# Designing an antibody against an Actinomadura ATP/GTP-binding protein

The target is an ATP/GTP-binding protein from Actinomadura, possibly a single domain of it: MAAAKSSAELPAPIVHTAPDGKTYVRIRTSLWVDGFRVVKTDPIGGGGQSIQATADPVSVTWNMGESRKRCEDAGSKSGETCNYTYKRSSTGQPSGAYQITATITWNLTWSCDGPACAPTGGDLGAETVTSQPTPLVVSEIQTNTGQ

The starting antibody Fv, numbered sequentially along each chain, is: VH: QVQLQQSGADLVRPGASVKLSCTASGFAHTLPYHHWVKQRPEQGLEWIGRINYDKNEGKYAPKFQDKATLTADTSSNTAYLQLSSLTSEDTAVYYCGRGSYFASWGQGTTLTVSS VL: DIVMTQSQKLMSTSVGDRVSITCKASQIIDGIIAWYQQKPGQSPKPLIYLANKKYTGVPDRFTGSGSGTDFTLTINNVQSDDLADYFCLQVENDGRTFGAGTKLELK

Co-folded model of the target and the binder:
């Protein structure tokens, strides 16, 4: 069968944090992404069969500059399932900010629908897509030292 | 299922360039990524880079930044690995793979660089 | 840069044994790992992805486990057909890193 090429691209995640743009050492920062959704190809049919690939999002790996953290969902503004607490300020970083990325990992499968399908589906492995870097300034908590 | 067919073995002289190919057939890809891997006879596997067919953009391991050029032709579903300024260290089997976790592998292309 | 270490280069075993092949990451990768089998003169064969998911057609005696930095491929009831090199792969944003491999051979 001549392959009908699908050039559908998995969405690049869009990074969100709360607080936005700036946070503090020892303060929990909420993490979440847009783009964490199921993606399907258009079905390809012929001879009583229809074949479709599905990408299911399974995790988001955050590179926070200090370390990496894996979250098992898209996260949310509340930060209940996905958050990070910095240990060090971003003062020593280029431009005074960490450059944060989020990487969605997708599980890929295919299915075949129709009476002639054998097998009816299978594994295609996984794929990842990484966000553009997003700057996040991390400051020290101000102390009451009079300085 | 996607099948990956690589170009045949090649014997080349030091200093030359070579262009290896990898053609996908069977079911259409859902994603436009191909990867390349080098395996030397008594060495491990080394990731060379990946090519995004739709954007014709390569990403490379730092070690291969100045050695390898990745290109693709989406109309023929073919990815290419060009290796330049060949030395004996480039003698290896080269594999193409599909997907970030290499769910499919080509059969490999043996490249021999010898004077 | 993430380094993947397979500390055992060679493991000797007998048919029917249970063997465990380990792969350790230099940083947390939290389940973004795959396992491959390679026999001489052949392409690698994918076994496991996402730390513990088997590809269609992989025998039940192969299992993957682990999280964080420590990952294990376990082969239960080793068969003569399982004698091969085994290596792990991690996936990071700008690169892929293979373990150096573990050769499984008969005693």
């Amino acid at each position: 069968m001549a392959a009908a090429k699908s050039s559908a691209e998995l969405p690049a995640p869009i990074v969100h944090t709360a607080p936005d743009g700036k946070t503090y050492v020892r303060i929990r920062t909420s993490l979440w992404v847009d783009g964490f959704r199921v993606v399907k190809t258009d079905p390809i049919g012929g001879g009583g069969q229809s074949i479709q690939a599905t990408a299911d999002p399974v995790s988001v790996t955050w590179n926070m500059g200090e370390s990496r953290k894996r979250c098992e969902d898209a996260g949310s503004k509340s930060g209940e399932t996905c958050n990070y607490t910095y240990k060090r300020s971003s003062t020593g970083q280029p431009s005074g900010a960490y450059q944060i990325t989020a990487t969605i990992t997708w599980n890929l499968t295919w299915s075949c629908d129709g009476p002639a399908c054998a097998p009816t589906g299978g594994d295609l492995g996984a794929e990842t897509v990484t966000s553009q870097p997003t700057p996040l300034v991390v400051s020290e908590i101000q102390t009451n030292t009079g300085q | 299922q996607v099948q990956l067919q690589q170009s045949g073995a090649d014997l080349v002289r030091p200093g030359a360039s070579v262009k290896l190919s990898c053609t996908a057939s069977g079911f259409a890809h859902t994603l436009p990524y191909h990867h390349w891997v080098k395996q030397r006879p008594e060495q491990g596997l080394e990731w060379i880079g990946r090519i995004n067919y739709d954007k014709n953009e390569g990403k490379y391991a730092p070690k291969f930044q100045d050695k390898a050029t990745l290109t693709a032709d989406t109309s023929s579903n073919t990815a290419y690995l060009q290796l330049s300024s060949l030395t004996s260290e480039d003698t290896a089997v080269y594999y193409c793979g599909r997907g970030s976790y290499f769910a499919s592998w080509g059969q490999g292309t043996t490249l021999t660089v010898s004077s | 840069d993430i380094v993947m270490t397979q500390s055992q280069k060679l493991m000797s075993t007998s048919v029917g044994d249970r063997v465990s092949i380990t792969c350790k990451a230099s940083q947390i990768i939290d389940g973004i790992i795959a396992w491959y089998q390679q026999k001489p003169g052949q392409s690698p064969k994918p076994l496991i992805y996402l730390a513990n998911k088997k590809y269609t057609g992989v025998p039940d005696r192969f299992t993957g486990s682990g999280s964080g930095t420590d990952f294990t491929l376990t082969i239960n009831n080793v068969q003569s057909d399982d004698l091969a090199d085994y290596f792990c792969l991690q996936v990071e944003n700008d690169g892929r890193t293979f373990g150096a491999g573990t050769k499984l051979e008969l005693k």

All structures here are modeled, and every effect on binding is a prediction drawn from them.

## The light-chain contacts and CDR-H3

What happens when light-chain D30E+Y49E adds acidic character? The design ranks level with the start, which remains the template, the best design so far. Framework Tyr49 hydrogen-bonds to target Asn107 and Asp123, whereas Glu49 bonds to the target's Ala126 backbone. Position 30 moves from target Arg70 to Arg68. The pose shifts and light-chain Lys53 picks up Asn107, so gains may offset losses.

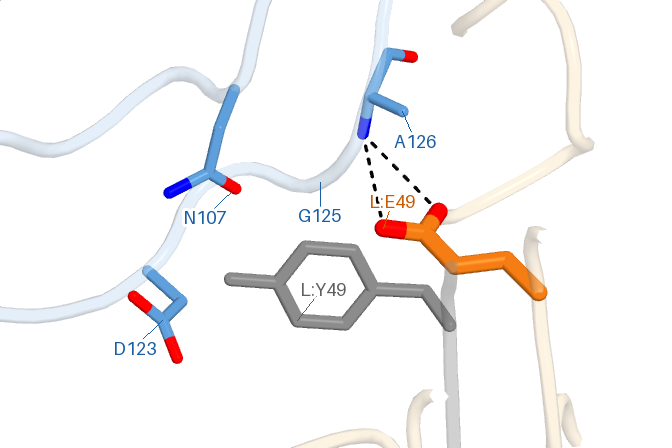
Light-chain Y49E near target Asn107, Asp123, Gly125 and Ala126, with the old side chain gray, the new one orange and the target blue. Each close-up shows one of several predicted models, with close polar atoms joined by dashes; only those that persist from model to model count as bonds in the text.

How does heavy-chain Y101S with light-chain I32L fare? It ranks far higher and becomes the template. Tyr101 rested against target Ala126; the smaller serine lies against Gly125 and hydrogen-bonds to the Ala126 backbone. Ile32 only grazed the target, but Leu32 meets its Thr105 and Thr128. Removing the ring plausibly lets CDR-H3 settle against the strand, though the changes share the credit.

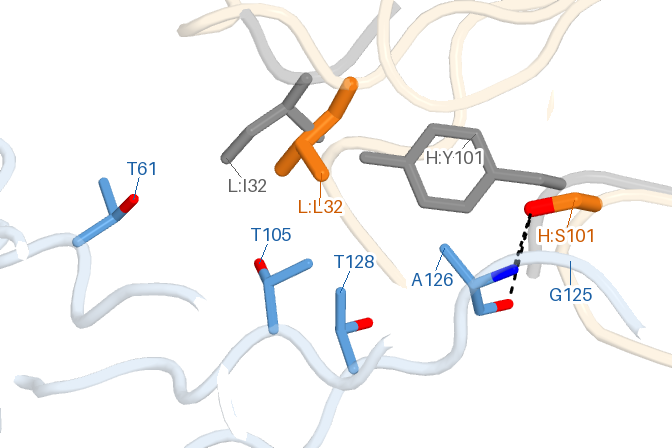
Heavy-chain Y101S and light-chain I32L with target Thr61, Thr105, Gly125, Ala126 and Thr128.

## CDR-H1 and the surface around target Asp123

What does heavy-chain F27L+L31K with light-chain Y49F do? It is computed to be strongly unfavorable. In the template, Phe27 touches target Ile51, Leu31 touches target Leu124, and Tyr49 bonds to target Asn107 and Asp123. No reliable pose emerges, but a charge beside leucine and a missing hydroxyl are both plausible costs.

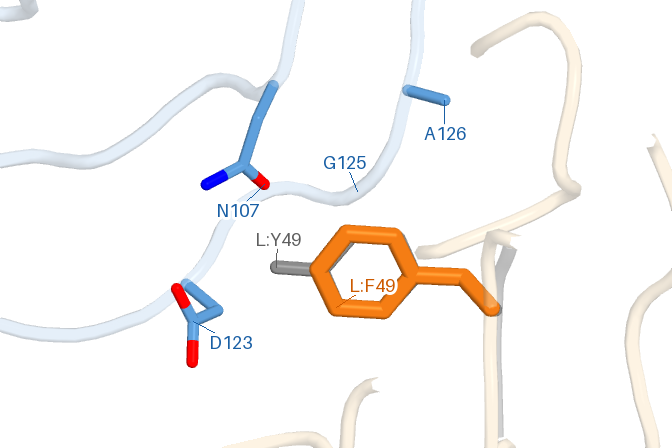
Light-chain Y49F with target Asn107, Asp123, Gly125 and Ala126.

Now consider larger rings: what of heavy-chain A103Y with light-chain L50H+E92W? The ranking hardly moves, and the template stays. Tyr103 touches target Leu124 just as alanine did. His50 leaves target Ala126 and bonds to Asn107, which loses its bond to light-chain Tyr49. Trp92 exchanges a salt bridge with target Arg68 for packing there and at Thr61 and Thr103. These look like even trades.

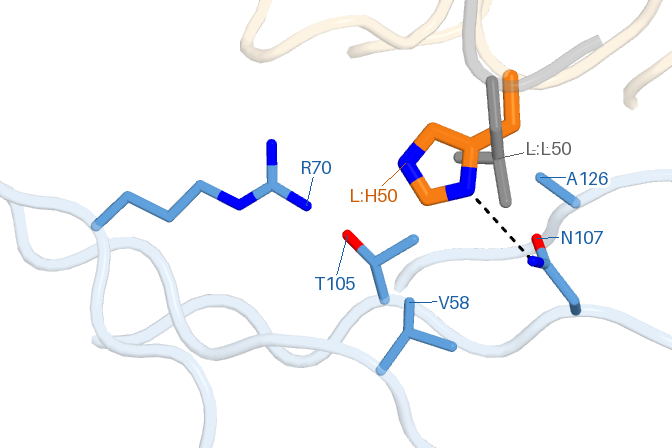
Light-chain L50H with target Val58, Arg70, Thr105, Asn107 and Ala126.

What about heavy-chain F27L and light-chain Y49F without the lysine? This design ranks lower. Leu27 keeps target Ile51 and adds Trp110 and Leu124. Phe49 preserves tyrosine's packing but cannot bond to target Asn107 or Asp123, a likely cost despite contacts gained elsewhere. The earlier, steeper fall suggests that heavy-chain Lys31 does further harm in this combination.

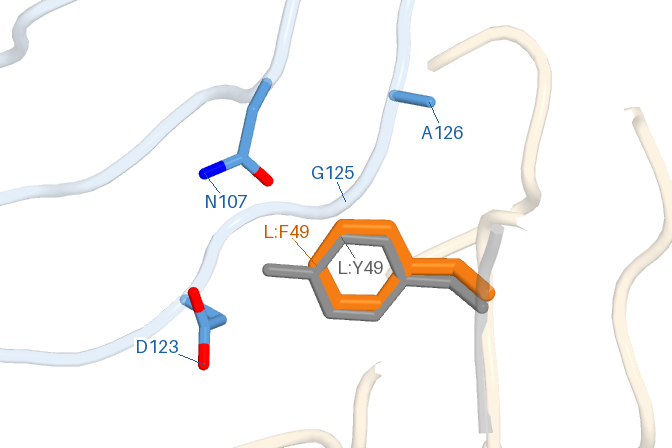
Light-chain Y49F beside target Asn107, Asp123, Gly125 and Ala126.

How does the calculation treat heavy-chain S100I with light-chain T56V? It strongly disfavors the pair, and no placement can be trusted. Ser100 hydrogen-bonds to target Glu127, and Thr56 to target Asp123. Both replacements remove a hydroxyl, which may leave those carboxylates facing hydrocarbon.

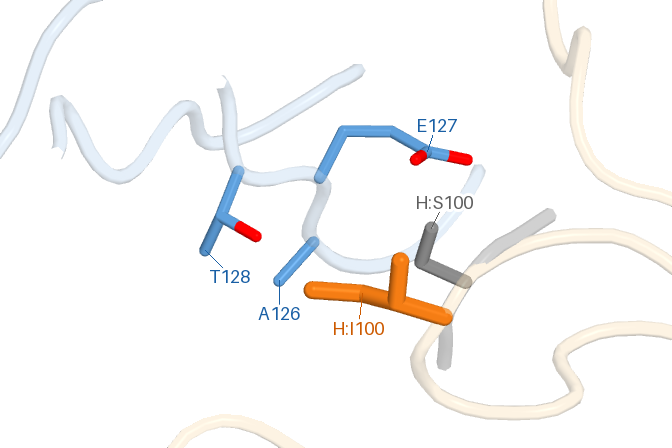
Heavy-chain S100I with target Ala126, Glu127 and Thr128.

Where does heavy-chain L31I+Y33F with light-chain L50Y land? It ranks far lower, without a dependable pose. Leu31 contacts target Leu124, Tyr33 skims target Glu127, and Leu50 lies against target Ala126. Altered branching or a bulky ring could spoil the fit, but the contacts identify no culprit.

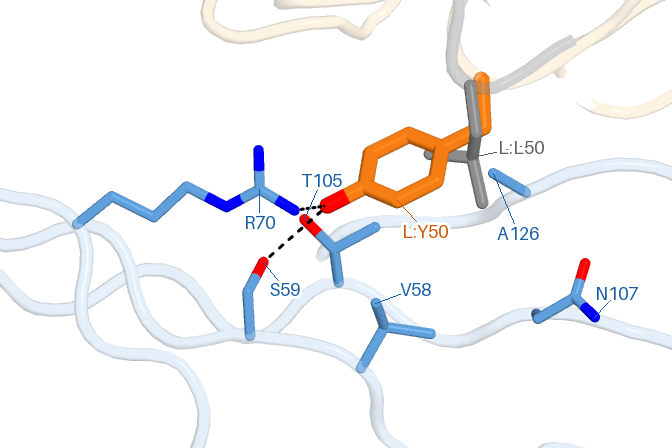
Light-chain L50Y with target Val58, Ser59, Arg70, Thr105, Asn107 and Ala126.

And what follows from light-chain Q27L+L32E+Y49V? The set is predicted to be very harmful. Position 27 stays marginal to target Arg68. As the pose shifts, Glu32 replaces leucine's packing with hydrogen bonds to target Ser59, Thr61 and Thr105 and a salt bridge to Arg70. Val49 retains only target Gly125. The new polar bonds may not repay the loss of tyrosine's contacts and the cost of stripping water from glutamate.

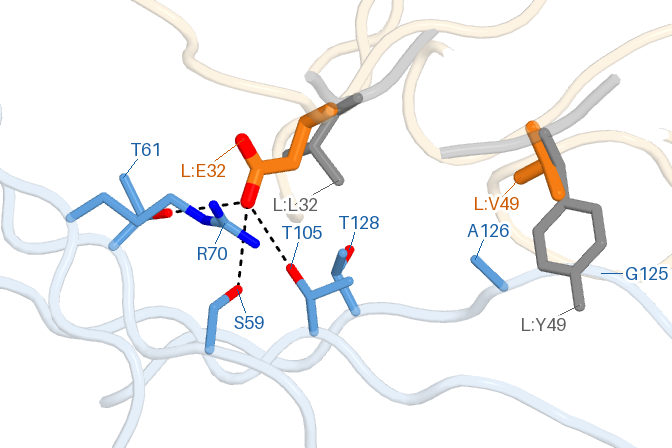
Light-chain L32E+Y49V with target Ser59, Thr61, Arg70, Thr105, Gly125, Ala126 and Thr128.

## The loops around the target's Ala126 strand

What comes of heavy-chain G99S with light-chain E92V? The calculation favors this design, making it the template. Gly99 scarcely reached target Glu127, whereas Ser99 bonds to the target backbone at Leu124 and Ala126. Val92 gives up the salt bridge to target Arg68, so that bridge appears dispensable. In the shifted pose, heavy-chain His35 also bonds to Glu127. The serine is an appealing explanation, but is not tested alone.

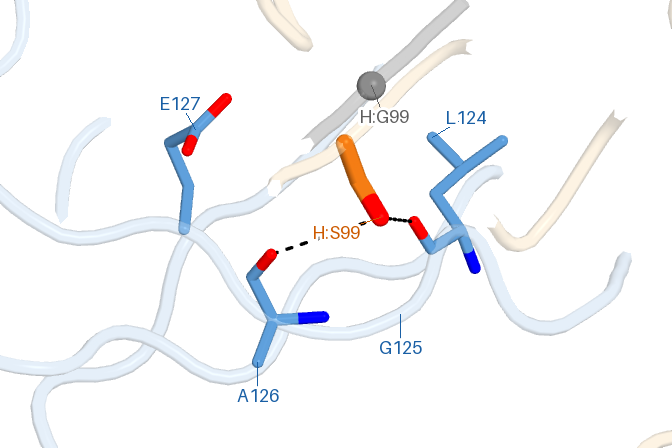
Heavy-chain G99S with target Leu124, Gly125, Ala126 and Glu127.

Next, what is the effect of heavy-chain L31Y+S100N with light-chain Y49F? The design ranks much lower, and its pose is unresolved. Leu31 now sits against target Leu10 and Thr41, while Ser100 bonds to target Ala126 and Glu127. Larger residues might crowd either site, and Phe49 again lacks the hydroxyl that serves target Asn107 and Asp123.

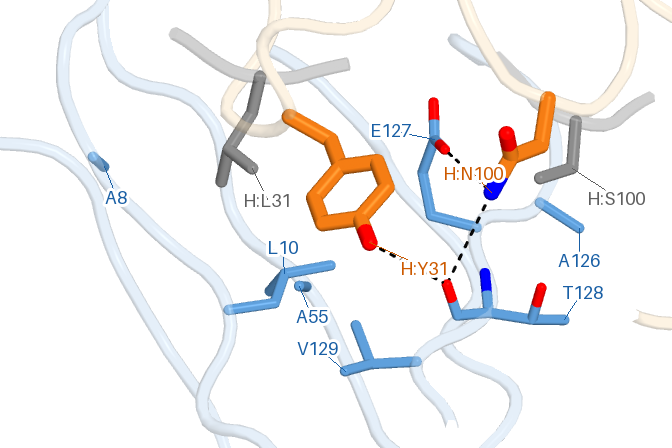
Heavy-chain L31Y+S100N with target Ala8, Leu10, Ala55, Ala126, Glu127, Thr128 and Val129.

How does heavy-chain T30L+P32R with light-chain V91F compare? It is computed to be favorable and takes over as the template. Thr30 touched target Ser7, but Leu30 reaches a largely nonpolar patch of Ala8, Leu10, Thr41, Ala53 and Leu108. Arg32 trades proline's contact with target Leu108 for a bond to the Leu10 backbone. Phe91 meets target Ala126, where valine only brushed Thr128. Together they probably fill the interface better, although heavy-chain His35 loses its bond.

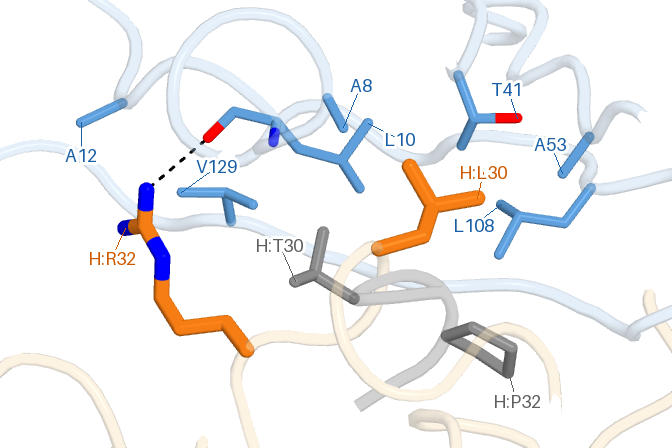
Heavy-chain T30L+P32R with target Ala8, Leu10, Ala12, Thr41, Ala53, Leu108 and Val129.

What does light-chain Y49R+Y55F do beside target Asp123? The pair is predicted to be harmful. Arg49 bonds to target Asn107 and forms a salt bridge with Asp123, but loses tyrosine's packing against Asn107, Gly125 and Ala126. Phe55 keeps its predecessor's contacts, while light-chain Thr56 loses a bond to the Asp123 backbone. Charge pairing seems insufficient to cover these losses.

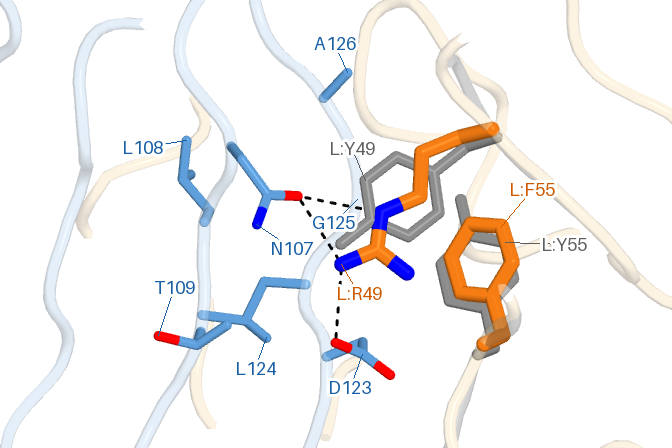
Light-chain Y49R+Y55F with target Asn107 and the Asp123 to Ala126 stretch.

What if CDR-H3 takes heavy-chain S99F+S100R? This is strongly disfavored by the calculation. Phe99 touches target Leu124 but forfeits serine's bond to the Ala126 backbone. Arg100 still contacts target Glu127 and Thr128, yet loses bonds to the Ala126 and Thr128 backbone and forms no salt bridge. CDR-H1 sheds contacts too, suggesting that the bulk disturbs the wider fit.

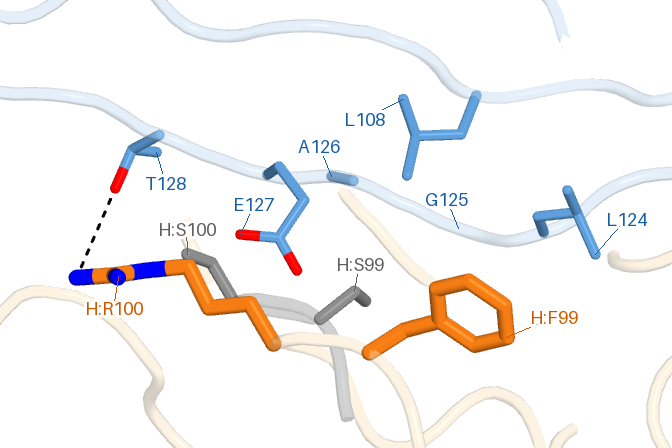
Heavy-chain S99F+S100R with target Leu108 and the Leu124 to Thr128 strand.

## The rim near target Glu9 and Arg70

How much does heavy-chain H29P+D54V matter? It is predicted to be harmless, with no clear gain, so the template stands. His29 had no consistent contact, while Pro29 meets target Thr41 and Ala53. Val54 removes aspartate's negative charge near target Glu9 but finds no stable partner. The contacts do not explain why these apparent gains count for so little.

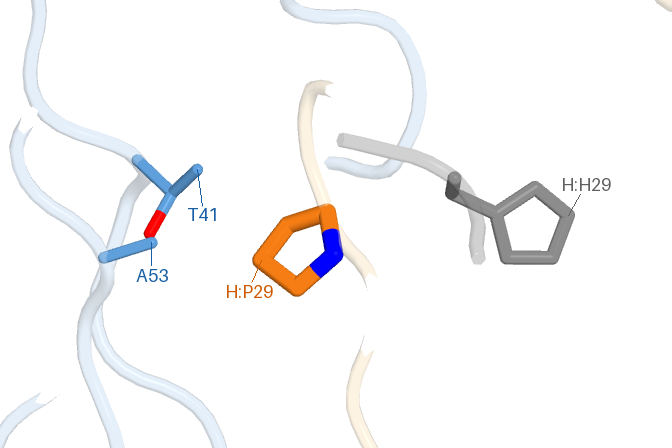
Heavy-chain H29P with target Thr41 and Ala53, the old binder laid onto the new pose.

And heavy-chain D54V with light-chain G31N? It ranks about the same, and neither change is kept. Val54 now touches target Glu9. Asn31 bonds to target Arg70, which glycine hardly reached, but light-chain Asp30 loses its backbone bond to that arginine. One bond seems simply to replace another.

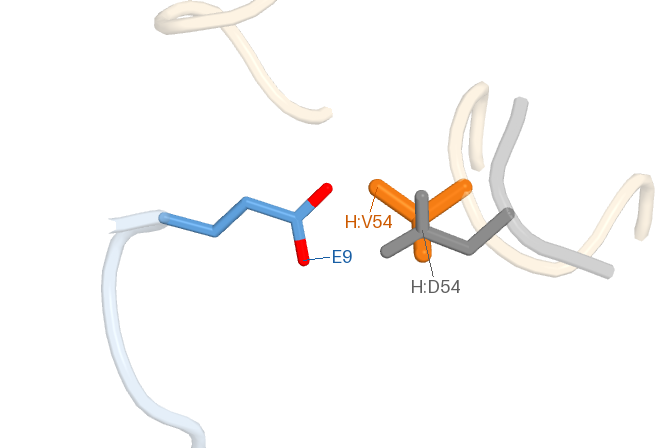
Heavy-chain D54V beside target Glu9.

## What the target wants

The best design carries heavy-chain T30L+P32R+G99S+Y101S and light-chain I32L+V91F+E92V. It ranks far above the start, with a confidently predicted interface: VH: QVQLQQSGADLVRPGASVKLSCTASGFAHLLRYHHWVKQRPEQGLEWIGRINYDKNEGKYAPKFQDKATLTADTSSNTAYLQLSSLTSEDTAVYYCGRSSSFASWGQGTTLTVSS VL: DIVMTQSQKLMSTSVGDRVSITCKASQIIDGLIAWYQQKPGQSPKPLIYLANKKYTGVPDRFTGSGSGTDFTLTINNVQSDDLADYFCLQFVNDGRTFGAGTKLELK

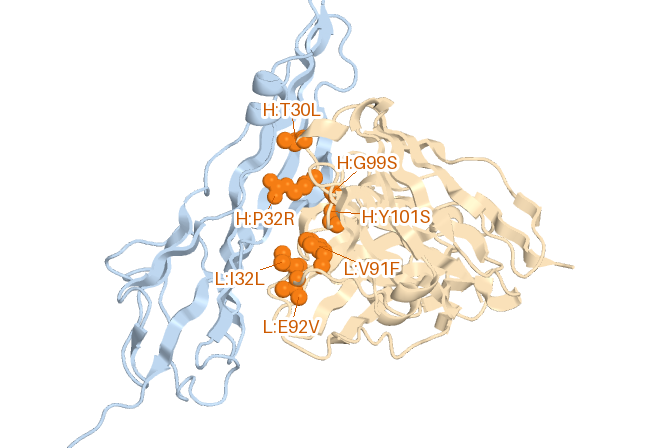
The final complex, with the target pale blue, the binder pale orange and side chains that differ from the start as orange spheres.

The predictions favor small hydroxyl side chains at heavy-chain 99, 100 and 101, bonding along the target strand from Ala126 to Thr128. They favor nonpolar heavy-chain Phe27, Leu30 and Leu31 across the target surface formed by Leu10, Ile51, Ala53 and Leu108, with heavy-chain Arg32 reaching the Leu10 backbone.

On the light chain, Tyr49 offers both a ring and a hydroxyl, bonding to target Asn107 and Asp123 while Thr56 also holds Asp123. Only glutamate at 49 breaks even, in the starting design with D30E and a shifted pose. Light-chain Leu32, Leu50 and Phe91 supply nonpolar packing at target Thr105 and Ala126.

The calculations argue against bulk in the CDR-H3 serine run, replacing heavy-chain Leu31, and stripping hydroxyls that face target carboxylates. Extra salt bridges and relief of the repulsion at target Glu9 bring no evident reward. Because every design combines changes, these preferences for individual positions remain inferences.